Refining a nanobody against the twitching motility protein PilT

A surface that mixes acidic, basic and oily side chains poses a chemical problem for any binder. Charged groups give up water when they are covered and need polar partners in return, while nonpolar patches need a close fit. The site addressed here, formed by helices and loops of the bacterial twitching motility protein PilT, was a surface of this kind.

Target sequence, possibly one domain of the protein: MRLLLDTHAALWWMNADKRLSAPARKAIASLENERTLSIAAAWEMAVKSSLGRLKLPLPFGSFLAEHLPQSRIAVIAITIRDLARVEMLPFHHRDPFDRLMAAQALERSLTVVSADPIFEQYGVDRVW

Starting nanobody, 112 residues: EVQLVESGGGLVQAGGSLRLSCVASGITNGDYTMAWYRQPPGNERDWVATIDDFGTYYADSVKGRFTVSRDNAKNTLYLQMNSLEPEDTATYYCWDKDDAIWGQGTLVTVSS

All structures and effects below came from computer prediction, and none was confirmed by experiment. Residues are numbered sequentially along each chain, not by an antibody scheme. Each round made one edit to the parent, meaning the best design up to that point.

1. The first round changed G to Y at position 30, in CDR1, where the glycine only grazed the target's R53. If tested, this variant should come out about level with the parent. The tyrosine found no lasting contact with the target, so its large ring probably had little to contribute from this position. The starting design remained the parent.

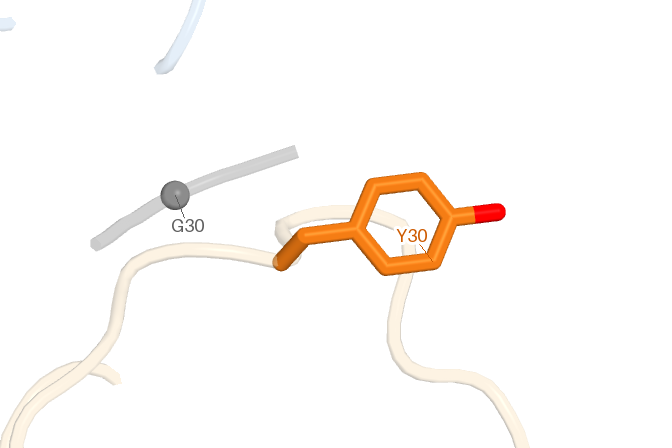
G to Y at position 30, with the old binder laid onto the new pose and no target residue near enough to draw; close-ups show old side chains in gray, new ones in orange and target residues in blue. These views use one predicted model apiece and draw its polar contacts as dashes; the text counts only contacts that most of the models share.

2. Next came T to R at position 33, also in CDR1. The threonine had made only glancing contact with the target's H93. Predicted affinity went up sharply. The arginine lay against H93, hydrogen-bonded to it, and formed salt bridges with the target's D95, D98 and D116, while the binder's K97 gave up its contacts with D95. A long side chain ending in a broad, positive guanidinium group probably suited this acidic cluster, which threonine was too short to reach. The variant became the parent.

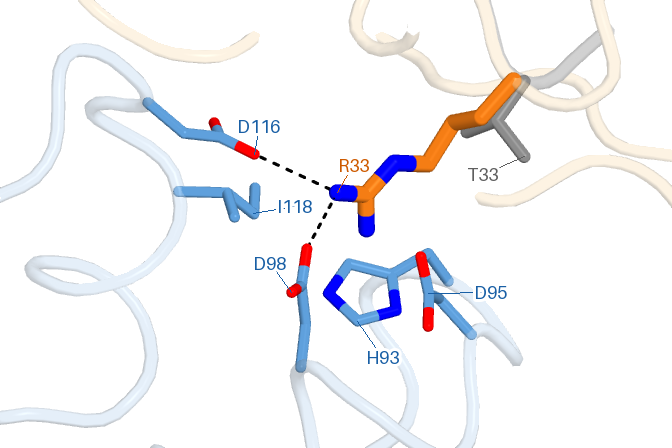
T to R at position 33, with target residues H93, D95, D98, D116 and I118.

3. This round changed D to N at position 52, in CDR2, where the aspartate hydrogen-bonded to the backbone of the target's R94. The modelled interface bound far worse, and the variant could not be placed reliably on the target. Asparagine keeps nearly the same shape but has no charge, which suggested that the carboxylate itself mattered, perhaps as a strong acceptor for a backbone NH. D52 was kept.

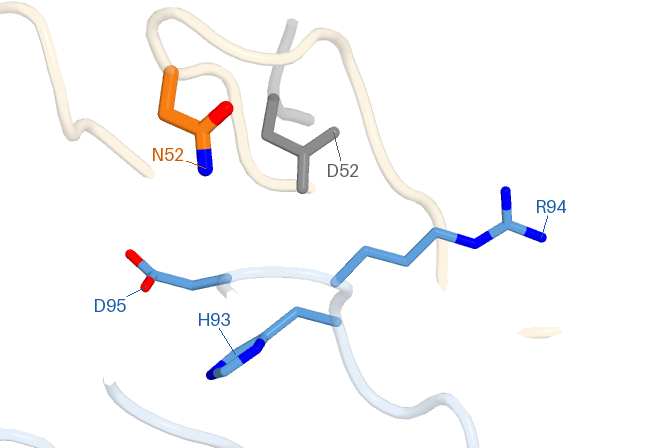
D to N at position 52, with target residues H93, R94 and D95.

4. In CDR3, the edit was K to D at position 97. The lysine formed a salt bridge with the target's D98 and rested against its D116. Per the model, the edit probably lowered affinity a great deal, and no dependable binding arrangement emerged. Losing the positive charge beside these aspartates was the likely cause, and putting a negative one there may have added repulsion. The parent was unchanged.

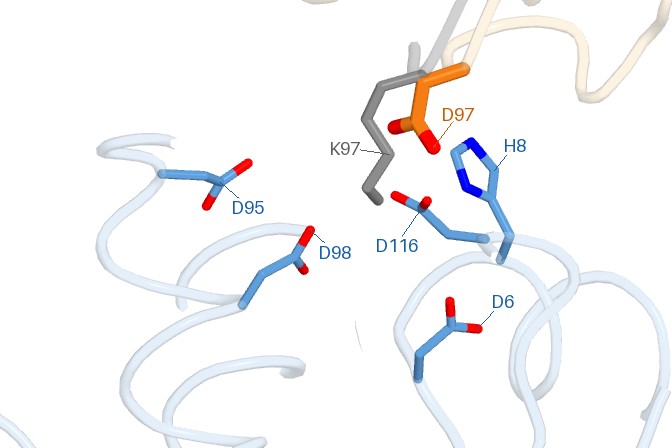
K to D at position 97, with target residues D6, H8, D95, D98 and D116.

5. The edit here was Y to F at position 57, a CDR2 residue that lay along the target's F91, H92, H93 and R94. Relative to the parent, it made the predicted interaction weaker. Phenylalanine touched the same four residues, although elsewhere the binder's D98 lost its salt bridge to the target's K48. The hydroxyl may have been useful beside this polar loop, but the local contacts did not explain the decline. Tyrosine stayed.

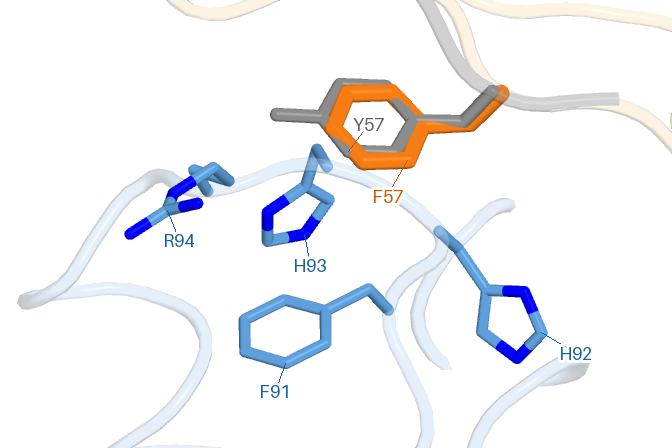
Y to F at position 57, with target residues F91, H92, H93 and R94.

6. Another edit in CDR2, D to F at position 52, replaced the aspartate that bonded to the target's R94 backbone. In a test, this variant would be expected to fall far behind the parent. Its placement on the target was too uncertain to read contacts from. A phenyl ring cannot take over the carboxylate's hydrogen bond, and its bulk may also have crowded the loop. The edit was dropped.

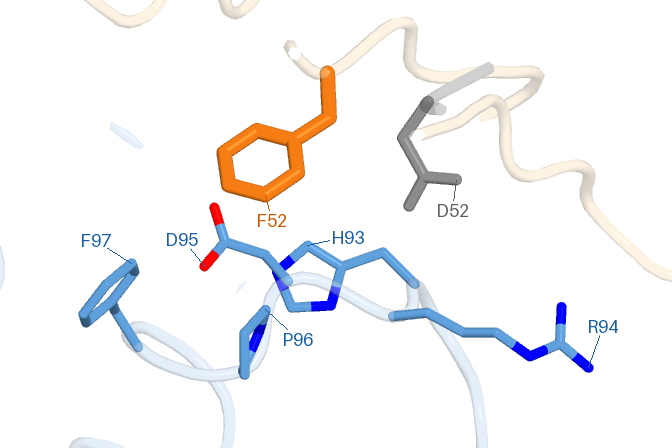
D to F at position 52, with target residues H93, R94, D95, P96 and F97.

7. This round changed W to F at position 95, in CDR3, where the tryptophan covered the target's A115, D116 and P117. Predicted affinity went down steeply. The smaller ring touched only D116. The binder's R33 also lost its hold on the target's H93 and D98, and new links, from R33 to the target's E44 and from the binder's Y37 to D116, did not compensate. The broad indole probably both filled this patch and helped keep the neighbouring contacts in register. W95 was retained.

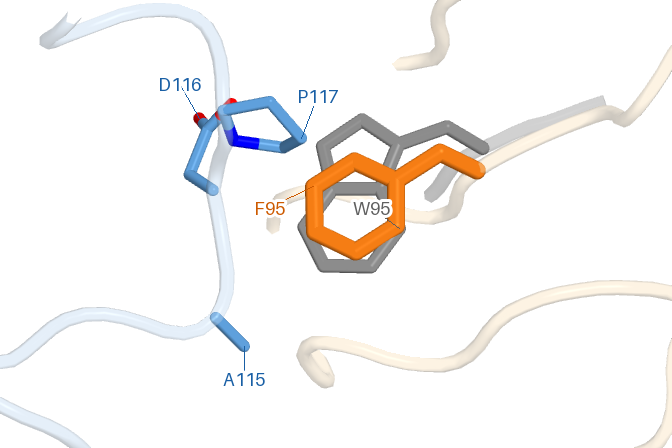
W to F at position 95, with target residues A115, D116 and P117.

8. Back in CDR1, the edit was R to K at position 33. The arginine engaged the target's H93 and bridged its D95, D98 and D116. For the lysine variant, computed binding was much worse, with no trustworthy model of the complex. Positive charge alone was evidently insufficient. Arginine reaches slightly farther and donates hydrogen bonds from three nitrogens, which probably let it serve several partners in a way that lysine's single amine could not. R33 stayed.

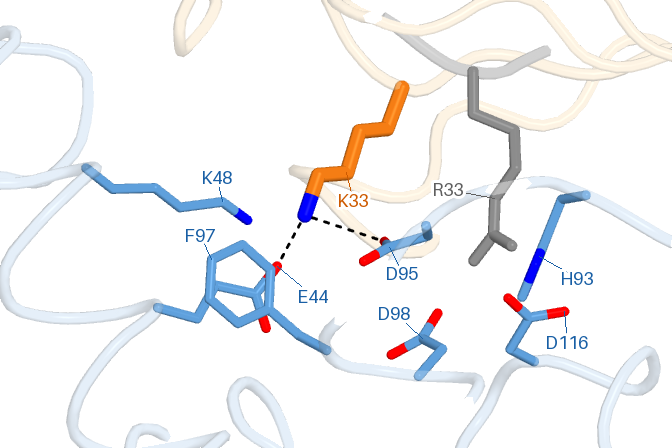
R to K at position 33, with target residues E44, K48, H93, D95, F97, D98 and D116.

9. Next was K to W at position 97, replacing the lysine that paired with the target's D98 and touched its D116. The model indicated a probable large loss of affinity and could not settle on how the variant would sit. Tryptophan brought bulk but no charge to a group of carboxylates. Since aspartate had also fared badly here, the simplest inference was that this position needed a positive side chain. The parent kept its lysine.

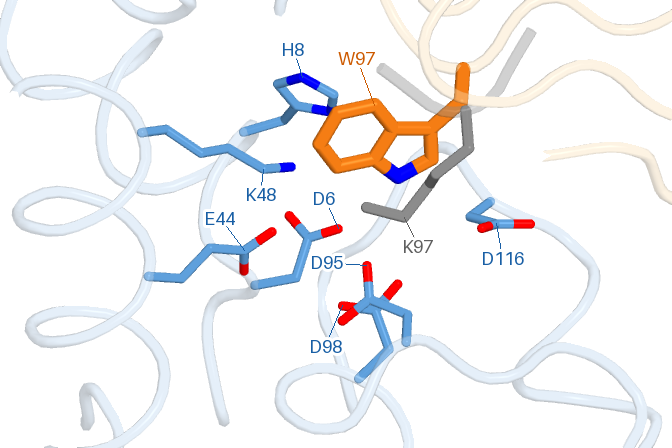
K to W at position 97, with target residues D6, H8, E44, K48, D95, D98 and D116.

10. The edit Y to L at position 57 replaced the ring lying along the target's F91 through R94. It made the modelled interaction much weaker than the parent's. Leucine still reached all four residues and the binder's F54 picked up the target's P96, but the binder's Y37 lost its hydrogen bond to the backbone of the target's I118. Leucine cost more than phenylalanine had, suggesting that a flat aromatic face fitted this loop better than a branched chain. The edit was not carried forward.

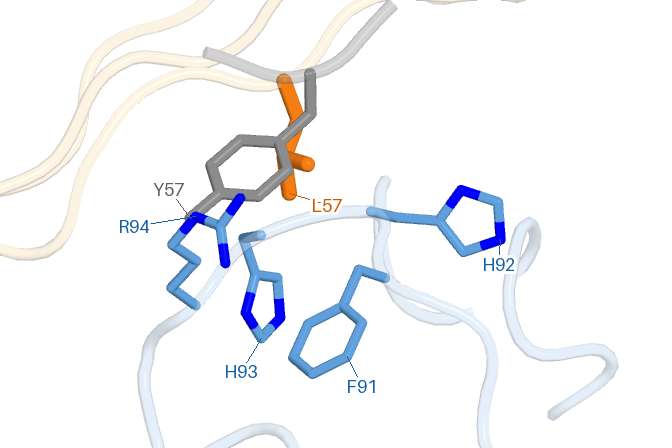
Y to L at position 57, with target residues F91, H92, H93 and R94.

11. This round changed D to G at position 52, removing the side chain that met the backbone of the target's R94. If tested, the variant should trail the parent by a wide margin. The prediction gave no credible position for it on the target. Glycine cannot crowd anything, so excess bulk could not be the common explanation at this position, and the missing carboxylate was the likelier one. The parent stood.

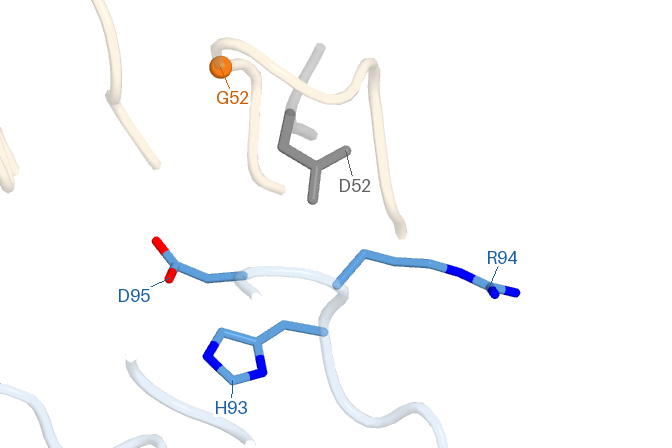
D to G at position 52, with target residues H93, R94 and D95.

12. With D to S at position 52, a small hydroxyl took the place of the aspartate bonded to the target's R94 backbone. Predicted affinity fell a long way, and the binding mode was left uncertain. Serine can form hydrogen bonds, but it is shorter and neutral. Taken with asparagine, phenylalanine and glycine, it pointed to a need for the charged acceptor that aspartate supplied. D52 remained.

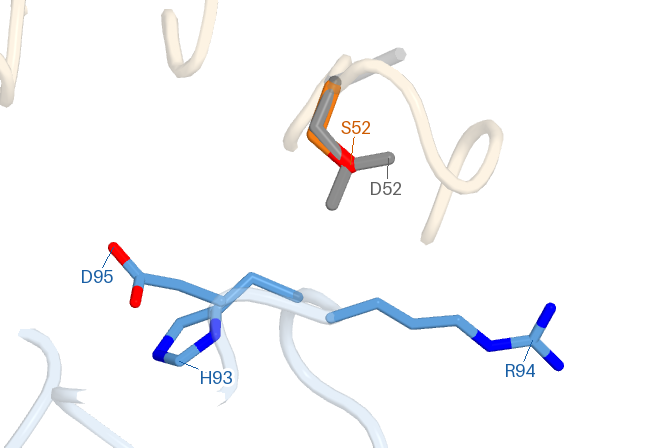
D to S at position 52, with the variant laid onto the earlier design's pose and target residues H93, R94 and D95.

13. The next edit was R to F at position 33, where the arginine contacted the target's H93 and its acidic cluster. The interface was predicted to bind far worse, and no convincing complex was found. A phenyl ring might stack on a histidine, but it offers carboxylates neither charge nor hydrogen bonds. Alongside threonine and lysine, this suggested that reach, charge and multiple donors were needed together. Arginine was kept.

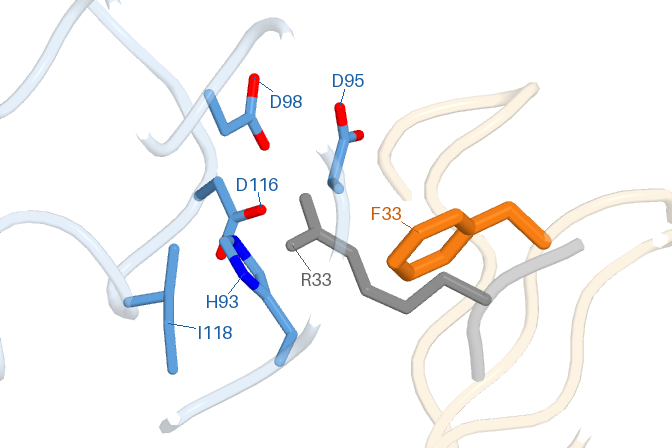
R to F at position 33, with target residues H93, D95, D98, D116 and I118.

14. In CDR3, this round changed D to E at position 98. The binder's aspartate formed a salt bridge with the target's K48, and its backbone hydrogen-bonded to the target's H8. According to the model, the edit probably boosted affinity. Glutamate made the same two interactions, so the contacts alone did not account for the gain. Its extra methylene may have let the carboxylate meet K48 with less strain. This variant became the parent.

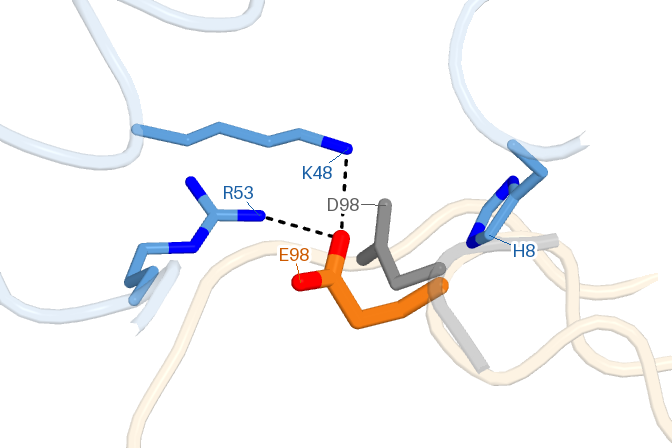
D to E at position 98, with target residues H8, K48 and R53.

15. The edit N to Y at position 29 altered a CDR1 residue that had no persistent contact with the target. It left the predicted interaction neither appreciably stronger nor weaker than the parent's. The tyrosine just brushed the target's R53, and the binder's D31 came near the like-charged D95 of the target. As at position 30, an added ring seemed to find too little surface to matter. N29 stayed.

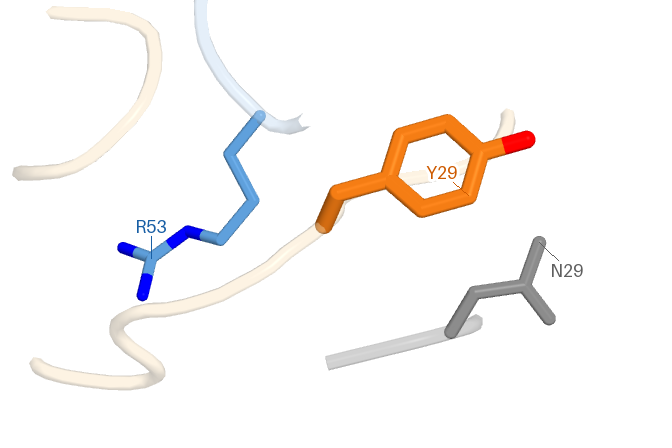
N to Y at position 29, with the old binder laid onto the new pose and target residue R53.

16. This round changed E to Y at position 98, where the glutamate paired with the target's K48 and bonded through its backbone to H8. If tested, the variant should come out behind the parent. Tyrosine kept the H8 bond and added one to the backbone of the target's R53, while the binder's R33 picked up a salt bridge with the target's D95. The K48 salt bridge was gone, however, and it was probably worth more than these additions. E98 was retained.

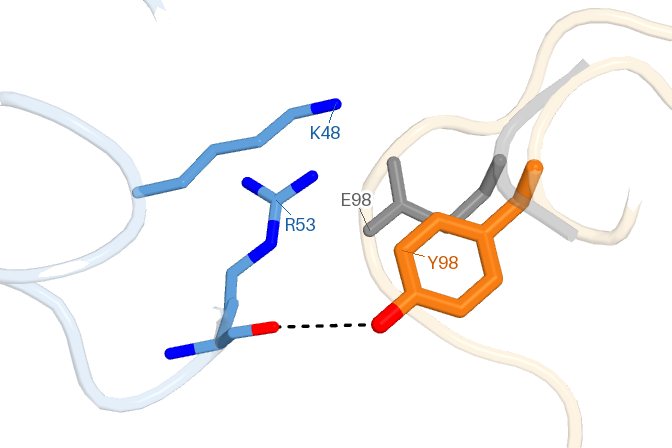
E to Y at position 98, with target residues K48 and R53.

17. In CDR2, the edit was F to Q at position 54, where the phenylalanine rested against the target's R94. Predicted affinity went up. Glutamine still lay against R94, and the binder's Y57 gained a hydrogen bond to that same arginine. A slimmer, polar neighbour may have let R94 settle where the tyrosine could reach it. The edit was carried forward.

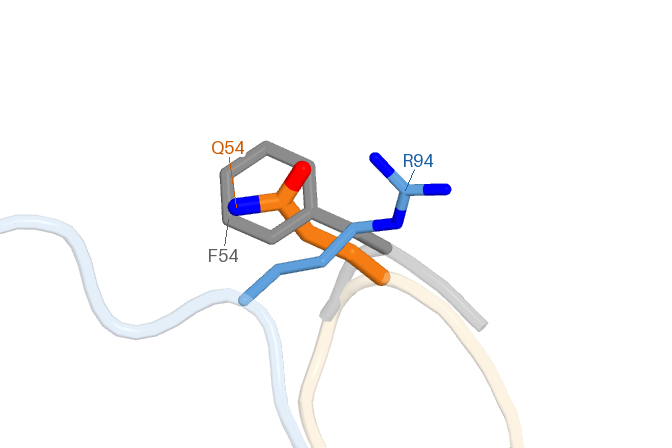
F to Q at position 54, with target residue R94.

The best design overall came from round 17 and combined three edits: T to R at position 33, F to Q at position 54 and D to E at position 98. It was predicted to bind far better than the starting nanobody, and its interface was modelled with confidence.

Final sequence: EVQLVESGGGLVQAGGSLRLSCVASGITNGDYRMAWYRQPPGNERDWVATIDDQGTYYADSVKGRFTVSRDNAKNTLYLQMNSLEPEDTATYYCWDKEDAIWGQGTLVTVSS

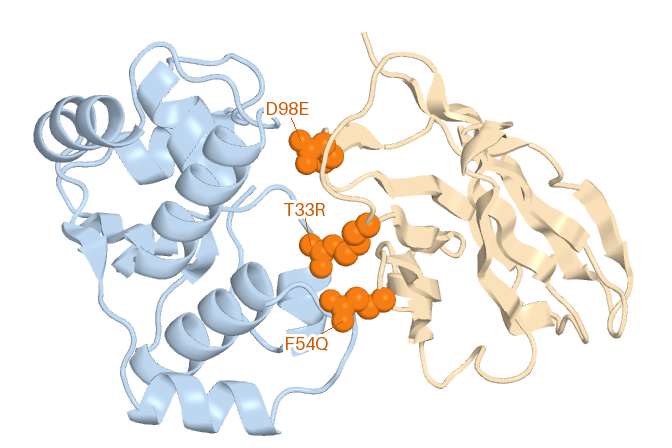
The whole final complex, with the target in pale blue, the binder in pale orange and the side chains that differ from the start as orange spheres.

For this target, the predictions favored positive charge facing the acidic cluster of D95, D98 and D116, supplied by arginine at binder position 33 and lysine at 97. Along the target's loop from F91 to R94, they favored aspartate at binder position 52 to bond with the backbone, tyrosine at 57 to lie along the loop, and glutamine over phenylalanine at 54. Tryptophan was preferred at binder position 95 to cover the target's A115 to P117, and glutamate at 98 to pair with its K48. The binder's Y37, W47, T50, A100 and W102 also contacted the target, but were never varied.

The predictions argued against removing the charge at binder positions 33, 52, 97 or 98, treating lysine as a substitute for R33, or shrinking the aromatic side chains at 57 and 95. Tyrosine at 29 or 30, on the edge of the site, brought no computed benefit.